Nanobody substitutions against a bacterial SH3 domain-containing protein

The target is an SH3 domain-containing protein from Gammaproteobacteria.

Target sequence: MKLSLLKLEDKISTPMKILTVIKRHQSNYPHPISFKKGDILSVGRRDEEYEGWLRVTTKDGNEGWAPEQYINVRSRYGIAMENYCAKELDTYVGEQLLVLHELNEWVWVKNSNERCGWVPLKTTK

Starting nanobody sequence: QVQLVESGGGLVQAGDSLRLSCAASGRTDSIEVMGWFRQAPGKERERVASILVAVGLADYADSVKGRFTISRDNAKRTLYLQMNTLKPEDTAVYYCAAKREGEPFYWGQGTQVTVSS

Predicted structure:
Amino acid sequence: MKLSLLKLEDKISTPMKILTVIKRHQSNYPHPISFKKGDILSVGRRDEEYEGWLRVTTKDGNEGWAPEQYINVRSRYGIAMENYCAKELDTYVGEQLLVLHELNEWVWVKNSNERCGWVPLKTTK
Amino acid sequence: QVQLVESGGGLVQAGDSLRLSCAASGRTDSIEVMGWFRQAPGKERERVASILVAVGLADYADSVKGRFTISRDNAKRTLYLQMNTLKPEDTAVYYCAAKREGEPFYWGQGTQVTVSS
Repeated sequence: MKLSLLKLEDKISTPMKILTVIKRHQSNYPHPISFKKGDILSVGRRDEEYEGWLRVTTKDGNEGWAPEQYINVRSRYGIAMENYCAKELDTYVGEQLLVLHELNEWVWVKNSNERCGWVPLKTTK
Repeated sequence: QVQLVESGGGLVQAGDSLRLSCAASGRTDSIEVMGWFRQAPGKERERVASILVAVGLADYADSVKGRFTISRDNAKRTLYLQMNTLKPEDTAVYYCAAKREGEPFYWGQGTQVTVSS
């Protein structure tokens, strides 16, 4: 997985943010989608629980949720504006997570094992 | 439900061409991706070619680029795979596949393609 280098450098220029897990998160997506800037995606429904997440299908037929901010939507399809990976992290209560990016009530974080992934903001404090 | 039926497989010699067809029936109105996969003996099933239905955009595995062409007819219920310049390593069972939002892939029964040298 890789965010654009410019986006990572922008995040590094802000104060570090550490969150503590208060509720265990376990991923339901064993094969997370990913796409690269410029990829064409089929665009479906919006998530009803978390605002700003679109259901997308990649050209290989994999399906998942992606932030609307990363997609230029054209009716039933869209063009990826950013590289993206939908990987989530499994967490445990009390775990400390380094916040790299916050979007649409989720955070892209790094854990103590150097693994990155999405975690719902509400499962942290 | 989506039903997929492949046809057009057979035994051919290296360098020959072959055209596979896939007839789709059932709830085809919301298919997002269609494609061809293949599985050689002792190997995992691999994607050969696919189409994003909303835009008609085709994509190909590197091993078949320039030799294979995926297409759909104007009625959009039949998927084709034109296979040119066939090689022995193209020998496999070829499967038609379709993806609807929120559902696992639908698969056809497969059609055998055998390319002899």

All structures and effects on binding described here come from a prediction model, not from laboratory measurements.

What happens when the nanobody receives V33→S in CDR1 and D59→A in CDR2?

Result: The pair is expected to hurt badly, so the starting design remains the reference, the best so far. There, V33 rests against target G61, and binder D59 forms a salt bridge with target K59. The variant has no reliable pose, perhaps because it gives up both a nonpolar contact and a charge pair.

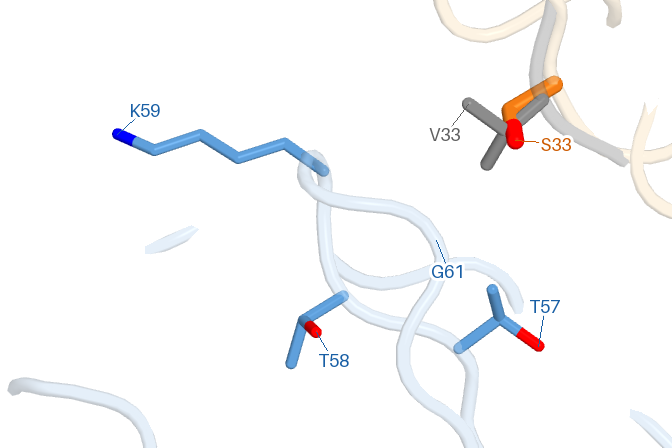
V33→S laid onto the reference pose near target T57, T58, K59 and G61, with the old side chain gray, the new one orange and target residues blue. Only one of the repeated predictions is pictured each time, with dashes for its possible hydrogen bonds; the description keeps to bonds found in a majority of the models.

How does CDR2 respond to S50→Y, V55→L and L57→I?

Result: This variant scores far below the reference. Binder S50 normally hydrogen-bonds to the backbone of target K59, while V55 and L57 lie against target Y77 and I40, respectively. Tyrosine may be too large for serine's place, but without a dependable pose the two milder substitutions cannot be cleared.

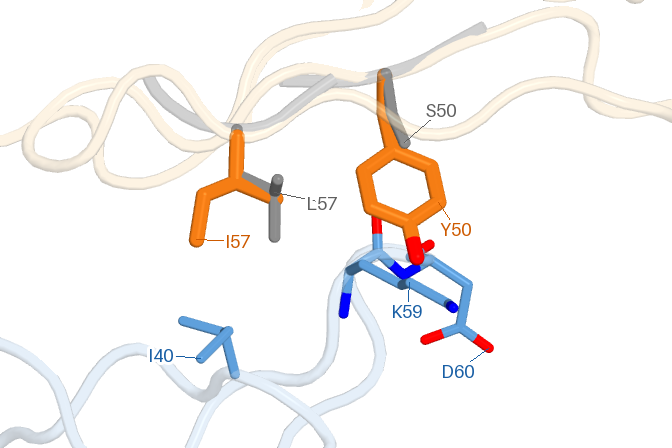
L57→I and S50→Y overlaid on the reference pose, with target I40, K59 and D60.

What about A54→V and L57→A in CDR2, with G102→D in CDR3?

Result: The variant comes out ahead in the prediction and becomes the reference. Binder D102 keeps glycine's backbone hydrogen bond to target E63 and adds salt bridges to target R45 and R55, which plausibly outweigh the like charge of E63. V54 leans on target R76, which alanine only grazed, while A57 gives up leucine's contact with target I40.

Elsewhere, binder V33 and L52 gain contact with target T57, L52 also reaches target L41, and F105 loosens from target G61. No single substitution can take the credit.

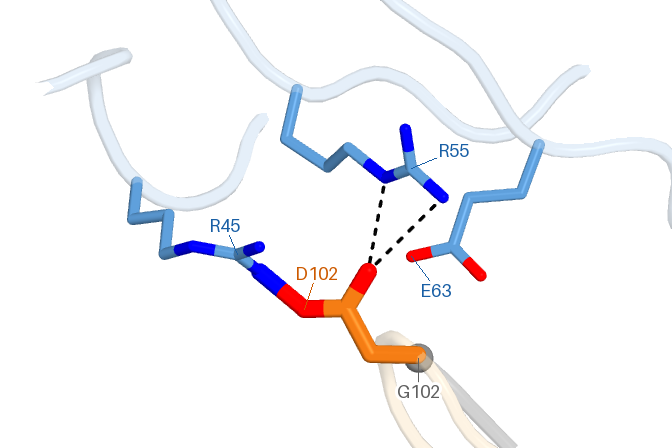
G102→D with target R45, R55 and E63.

What do L52→P, D59→Q and F105→I do to this nanobody?

Result: They are predicted to weaken binding sharply. In the reference, L52 nestles among target I40, L41, T57, T58 and K59, binder D59 lies against that same lysine, and F105 merely brushes target G61. No convincing complex emerges. Proline is a reasonable suspect, since it shortens a well-connected side chain and constrains the backbone.

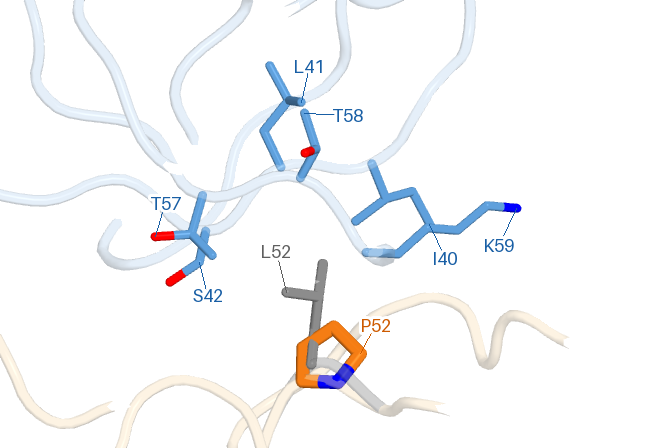
L52→P overlaid on the reference pose, with target I40, L41, S42, T57, T58 and K59.

How does the binder fare with V54→T, D59→N and F105→Y?

Result: It falls far behind in the prediction. Threonine adds polarity where valine meets target R76, asparagine removes a negative charge beside target K59, and tyrosine adds a hydroxyl near target G61. Shapes change little, so polarity or charge may matter, though the variant's placement is too uncertain to tell.

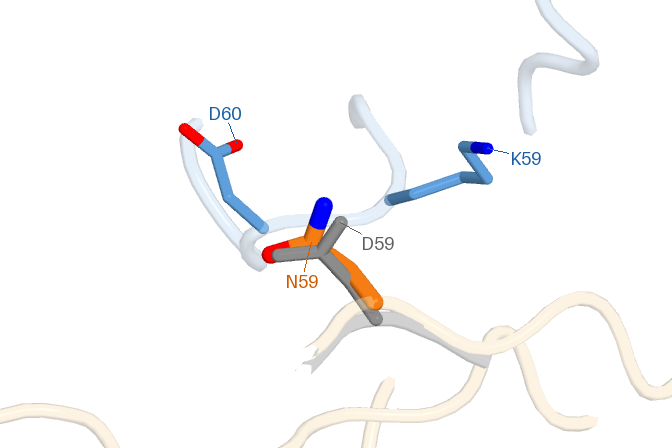
Binder D59→N with target K59 and D60.

What if CDR2 takes S50→K and D59→W?

Result: The combination is predicted to be severely damaging. Both original residues contact target K59, and the variant finds no trustworthy pose. Adding a positive charge beside that lysine while swapping an acid for a bulky ring could cause both repulsion and crowding.

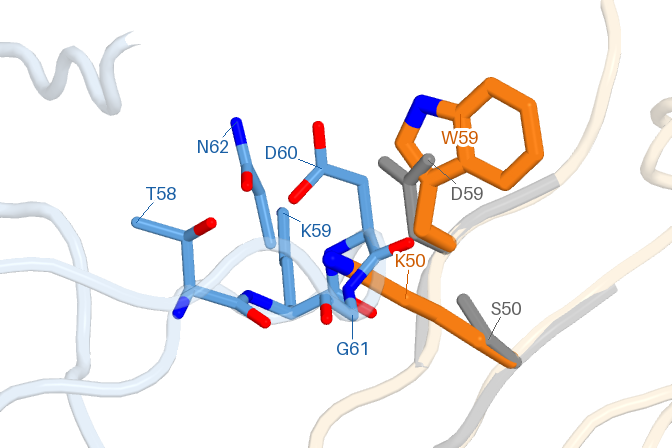
D59→W and S50→K overlaid on the reference pose, with target T58 through N62.

And if CDR2 instead carries I51→F and D59→N?

Result: This pair also scores far below the reference. Binder I51 only skims target K59, so a larger ring might act by disturbing the nanobody's own packing. D59→N again removes the charge next to that lysine. With no reliable pose, either explanation remains open.

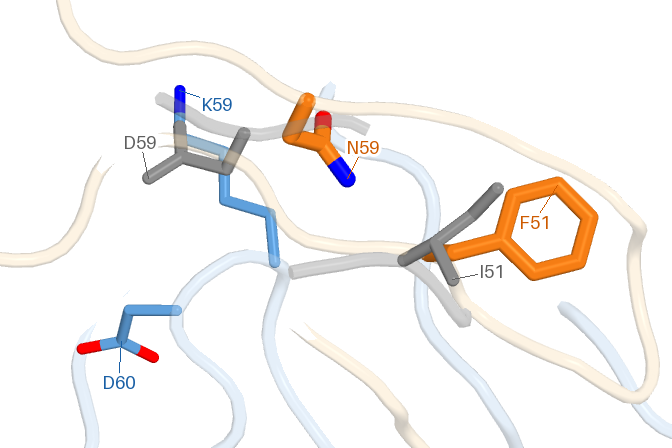
D59→N and I51→F with target K59 and D60.

What comes of changing all three CDRs with E32→G, S50→L and E101→R?

Result: Binding is predicted to weaken greatly. The substitutions remove the groups that hydrogen-bond from E32 to target S42 and T57, and from S50 to the target backbone. E101 pairs with target R45 and lies against target R55, so an arginine there would probably be repelled. The model cannot place this variant with confidence.

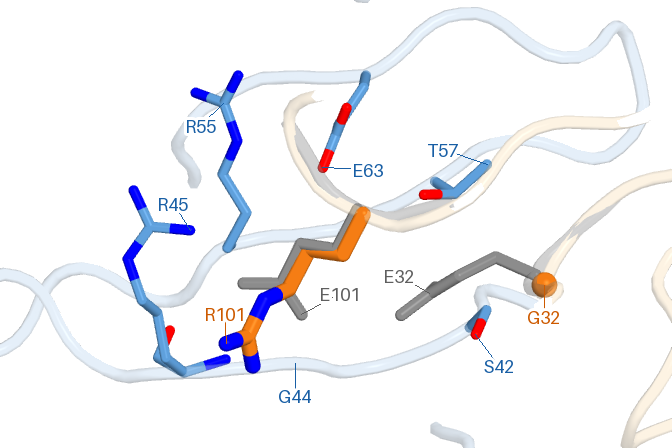
E101→R and E32→G overlaid on the reference pose, with target S42, R45, R55, T57 and E63.

Where do I51→P, V54→P and D59→F leave the nanobody?

Result: It comes out far behind in the prediction. Two prolines could reshape CDR2, where V54 contacts target R76, and phenylalanine offers target K59 no complementary charge. No dependable pose is available to check these ideas.

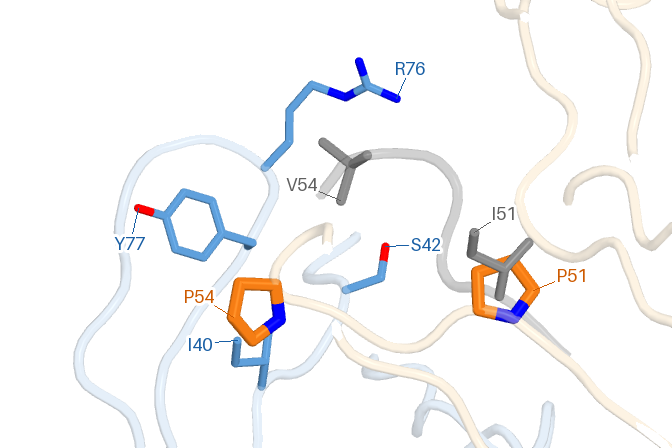
V54→P and I51→P overlaid on the reference pose, with target I40, S42, R76 and Y77.

What is the effect of E32→Y, S50→V and I51→V in the binder?

Result: Together they are expected to hurt considerably. Valine cannot reproduce the side-chain hydrogen bond from S50 to target K59, and tyrosine may fit poorly where E32 meets target S42 and T57. I51 has little contact to lose. The complex is again too uncertain to interpret.

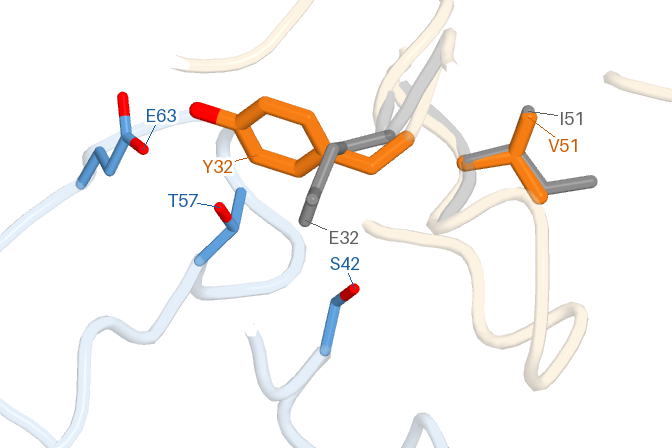
E32→Y and I51→V overlaid on the reference pose, with target S42, T57 and E63.

How does CDR3 take K99→E, R100→L and D102→L?

Result: The set is predicted to be highly damaging. K99→E turns a salt-bridge partner of target E63 into a like charge, and D102→L removes the acid facing target R45 and R55. Binder R100 hardly reaches the target. Lost charge complementarity is a likely reason that no credible pose appears.

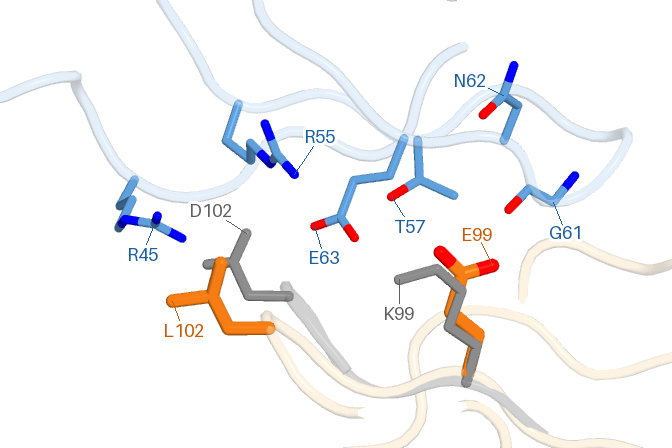
K99→E and D102→L overlaid on the reference pose, with target R45, R55, G61 and E63.

What happens with S50→D and D59→W in CDR2?

Result: The variant scores far below the reference. An acid at binder position 50 might seem a substitute for D59 beside target K59, but aspartate lacks serine's hydrogen-bond donor and could be repelled by target D60. The pose is unreliable, and the tryptophan may be just as responsible.

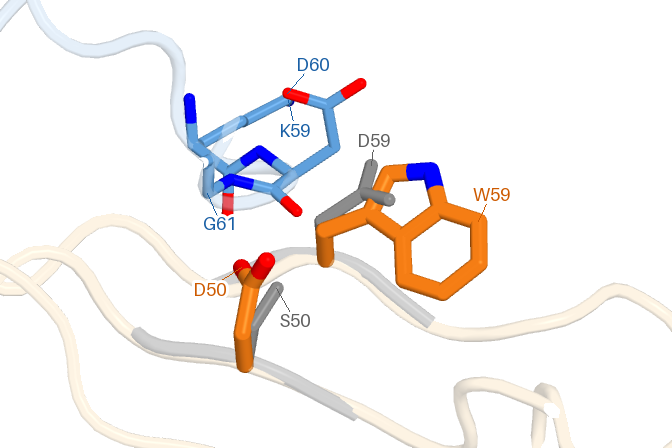
S50→D and D59→W overlaid on the reference pose, with target K59, D60 and G61.

What about E32→V in CDR1 with F105→Y in CDR3?

Result: The pair is predicted to strengthen binding greatly and is carried into a new reference. V32 trades hydrogen bonds with target S42 and T57 for packing against T57, while Y105 only brushes target D60 and G61. These modest changes do not fully explain so large a gain. Valine may suit threonine's methyl group and avoid the cost of partly burying a charge, but neither substitution is tested alone.

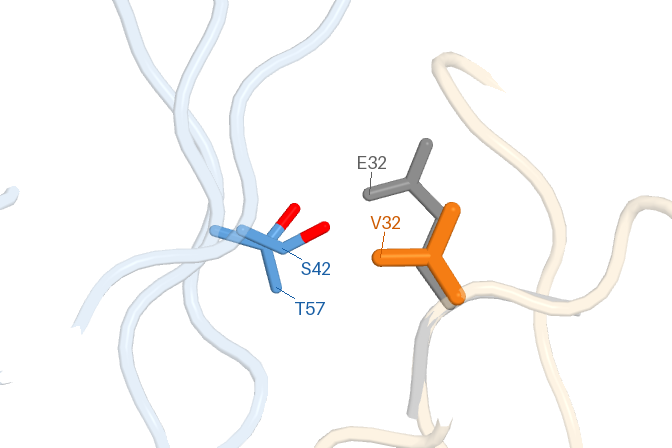
E32→V with target S42 and T57.

How do I51→Y and D102→W affect this binder?

Result: They are expected to hurt, and the reference stands. W102 lies against target R45, R55 and W65 and keeps the backbone hydrogen bond to target E63, but the aspartate's salt bridges are gone. Y51 makes no consistent target contact. Binder S50 gains packing with target D60, while K99 loses packing with target E63. The arginines may prefer an acid to a ring, although Y51 could also carry a cost.

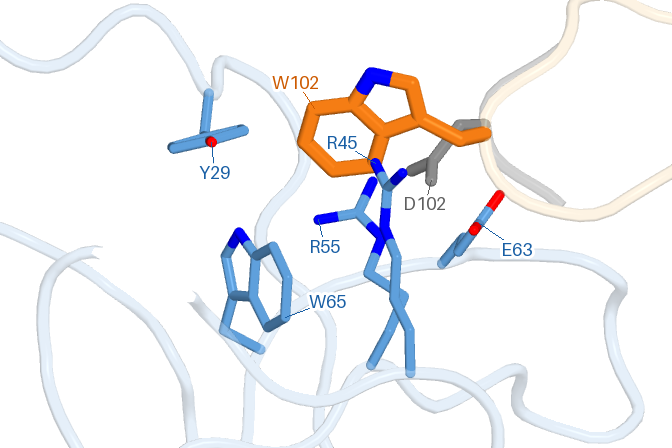
D102→W with target Y29, R45, R55, E63 and W65.

What follows from L52→I, A58→P and R100→K in the nanobody?

Result: This variant scores below the reference. Where L52 reaches target L41, T57, T58 and K59, isoleucine retains only K59. Binder P58 and K100 just graze the target. Y105 gains a hydrogen bond to the backbone of target D60, but binder V33, V55 and D59 lose their packing with target G61, I40 and D60, respectively. Isoleucine's different branching, or the proline, may loosen the fit.

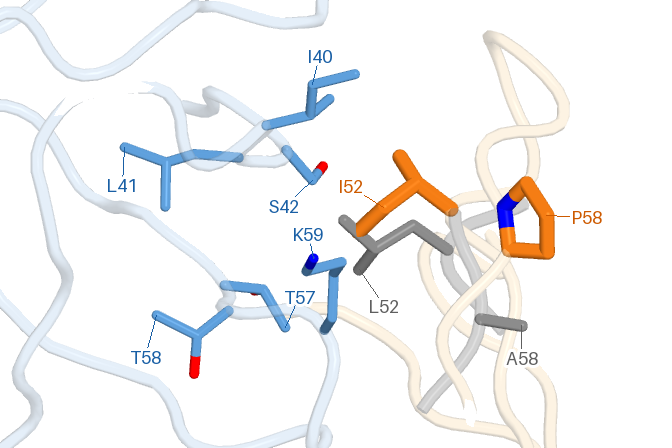
L52→I and A58→P with target I40, L41, S42, T57, T58 and K59.

The best design overall carries E32→V, A54→V, L57→A, G102→D and F105→Y. It scores far above the starting nanobody, and its interface is predicted with moderate confidence.

Final nanobody sequence: QVQLVESGGGLVQAGDSLRLSCAASGRTDSIVVMGWFRQAPGKERERVASILVVVGAADYADSVKGRFTISRDNAKRTLYLQMNTLKPEDTAVYYCAAKREDEPYYWGQGTQVTVSS

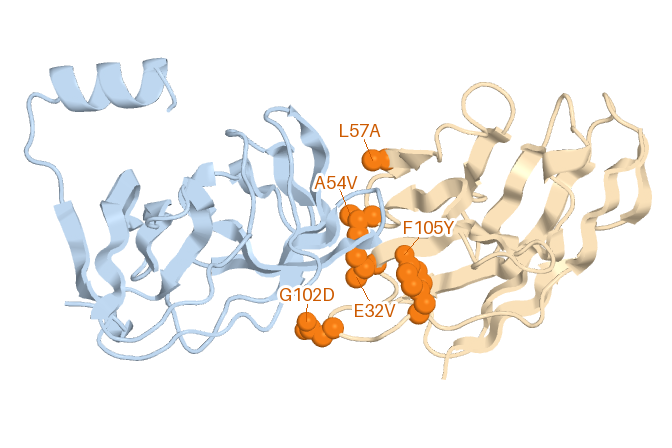
The final complex, with the target pale blue, the binder pale orange and side chains that differ from the start as orange spheres.

For this target, the predictions favor compact nonpolar side chains alongside matched charges. Binder V32 and V33 cover target T57, L52 spans target L41 and T57 through K59, and V54 and V55 together meet target I40, R76 and Y77. In CDR3, the favored pattern is acids at 101 and 102 facing target R45 and R55, with a lysine at 99 for target E63.

Around target K59 and D60, the predictions favor keeping binder S50 as a small hydrogen-bond donor and D59 as an acid, with the unvaried framework R47 also in contact. Every variant that changes S50 or D59 falls far behind, though always with other substitutions present. With the same caveat, the predictions argue against prolines in CDR2, bulky residues at binder positions 50 and 59, and charge reversals at 99 and 101.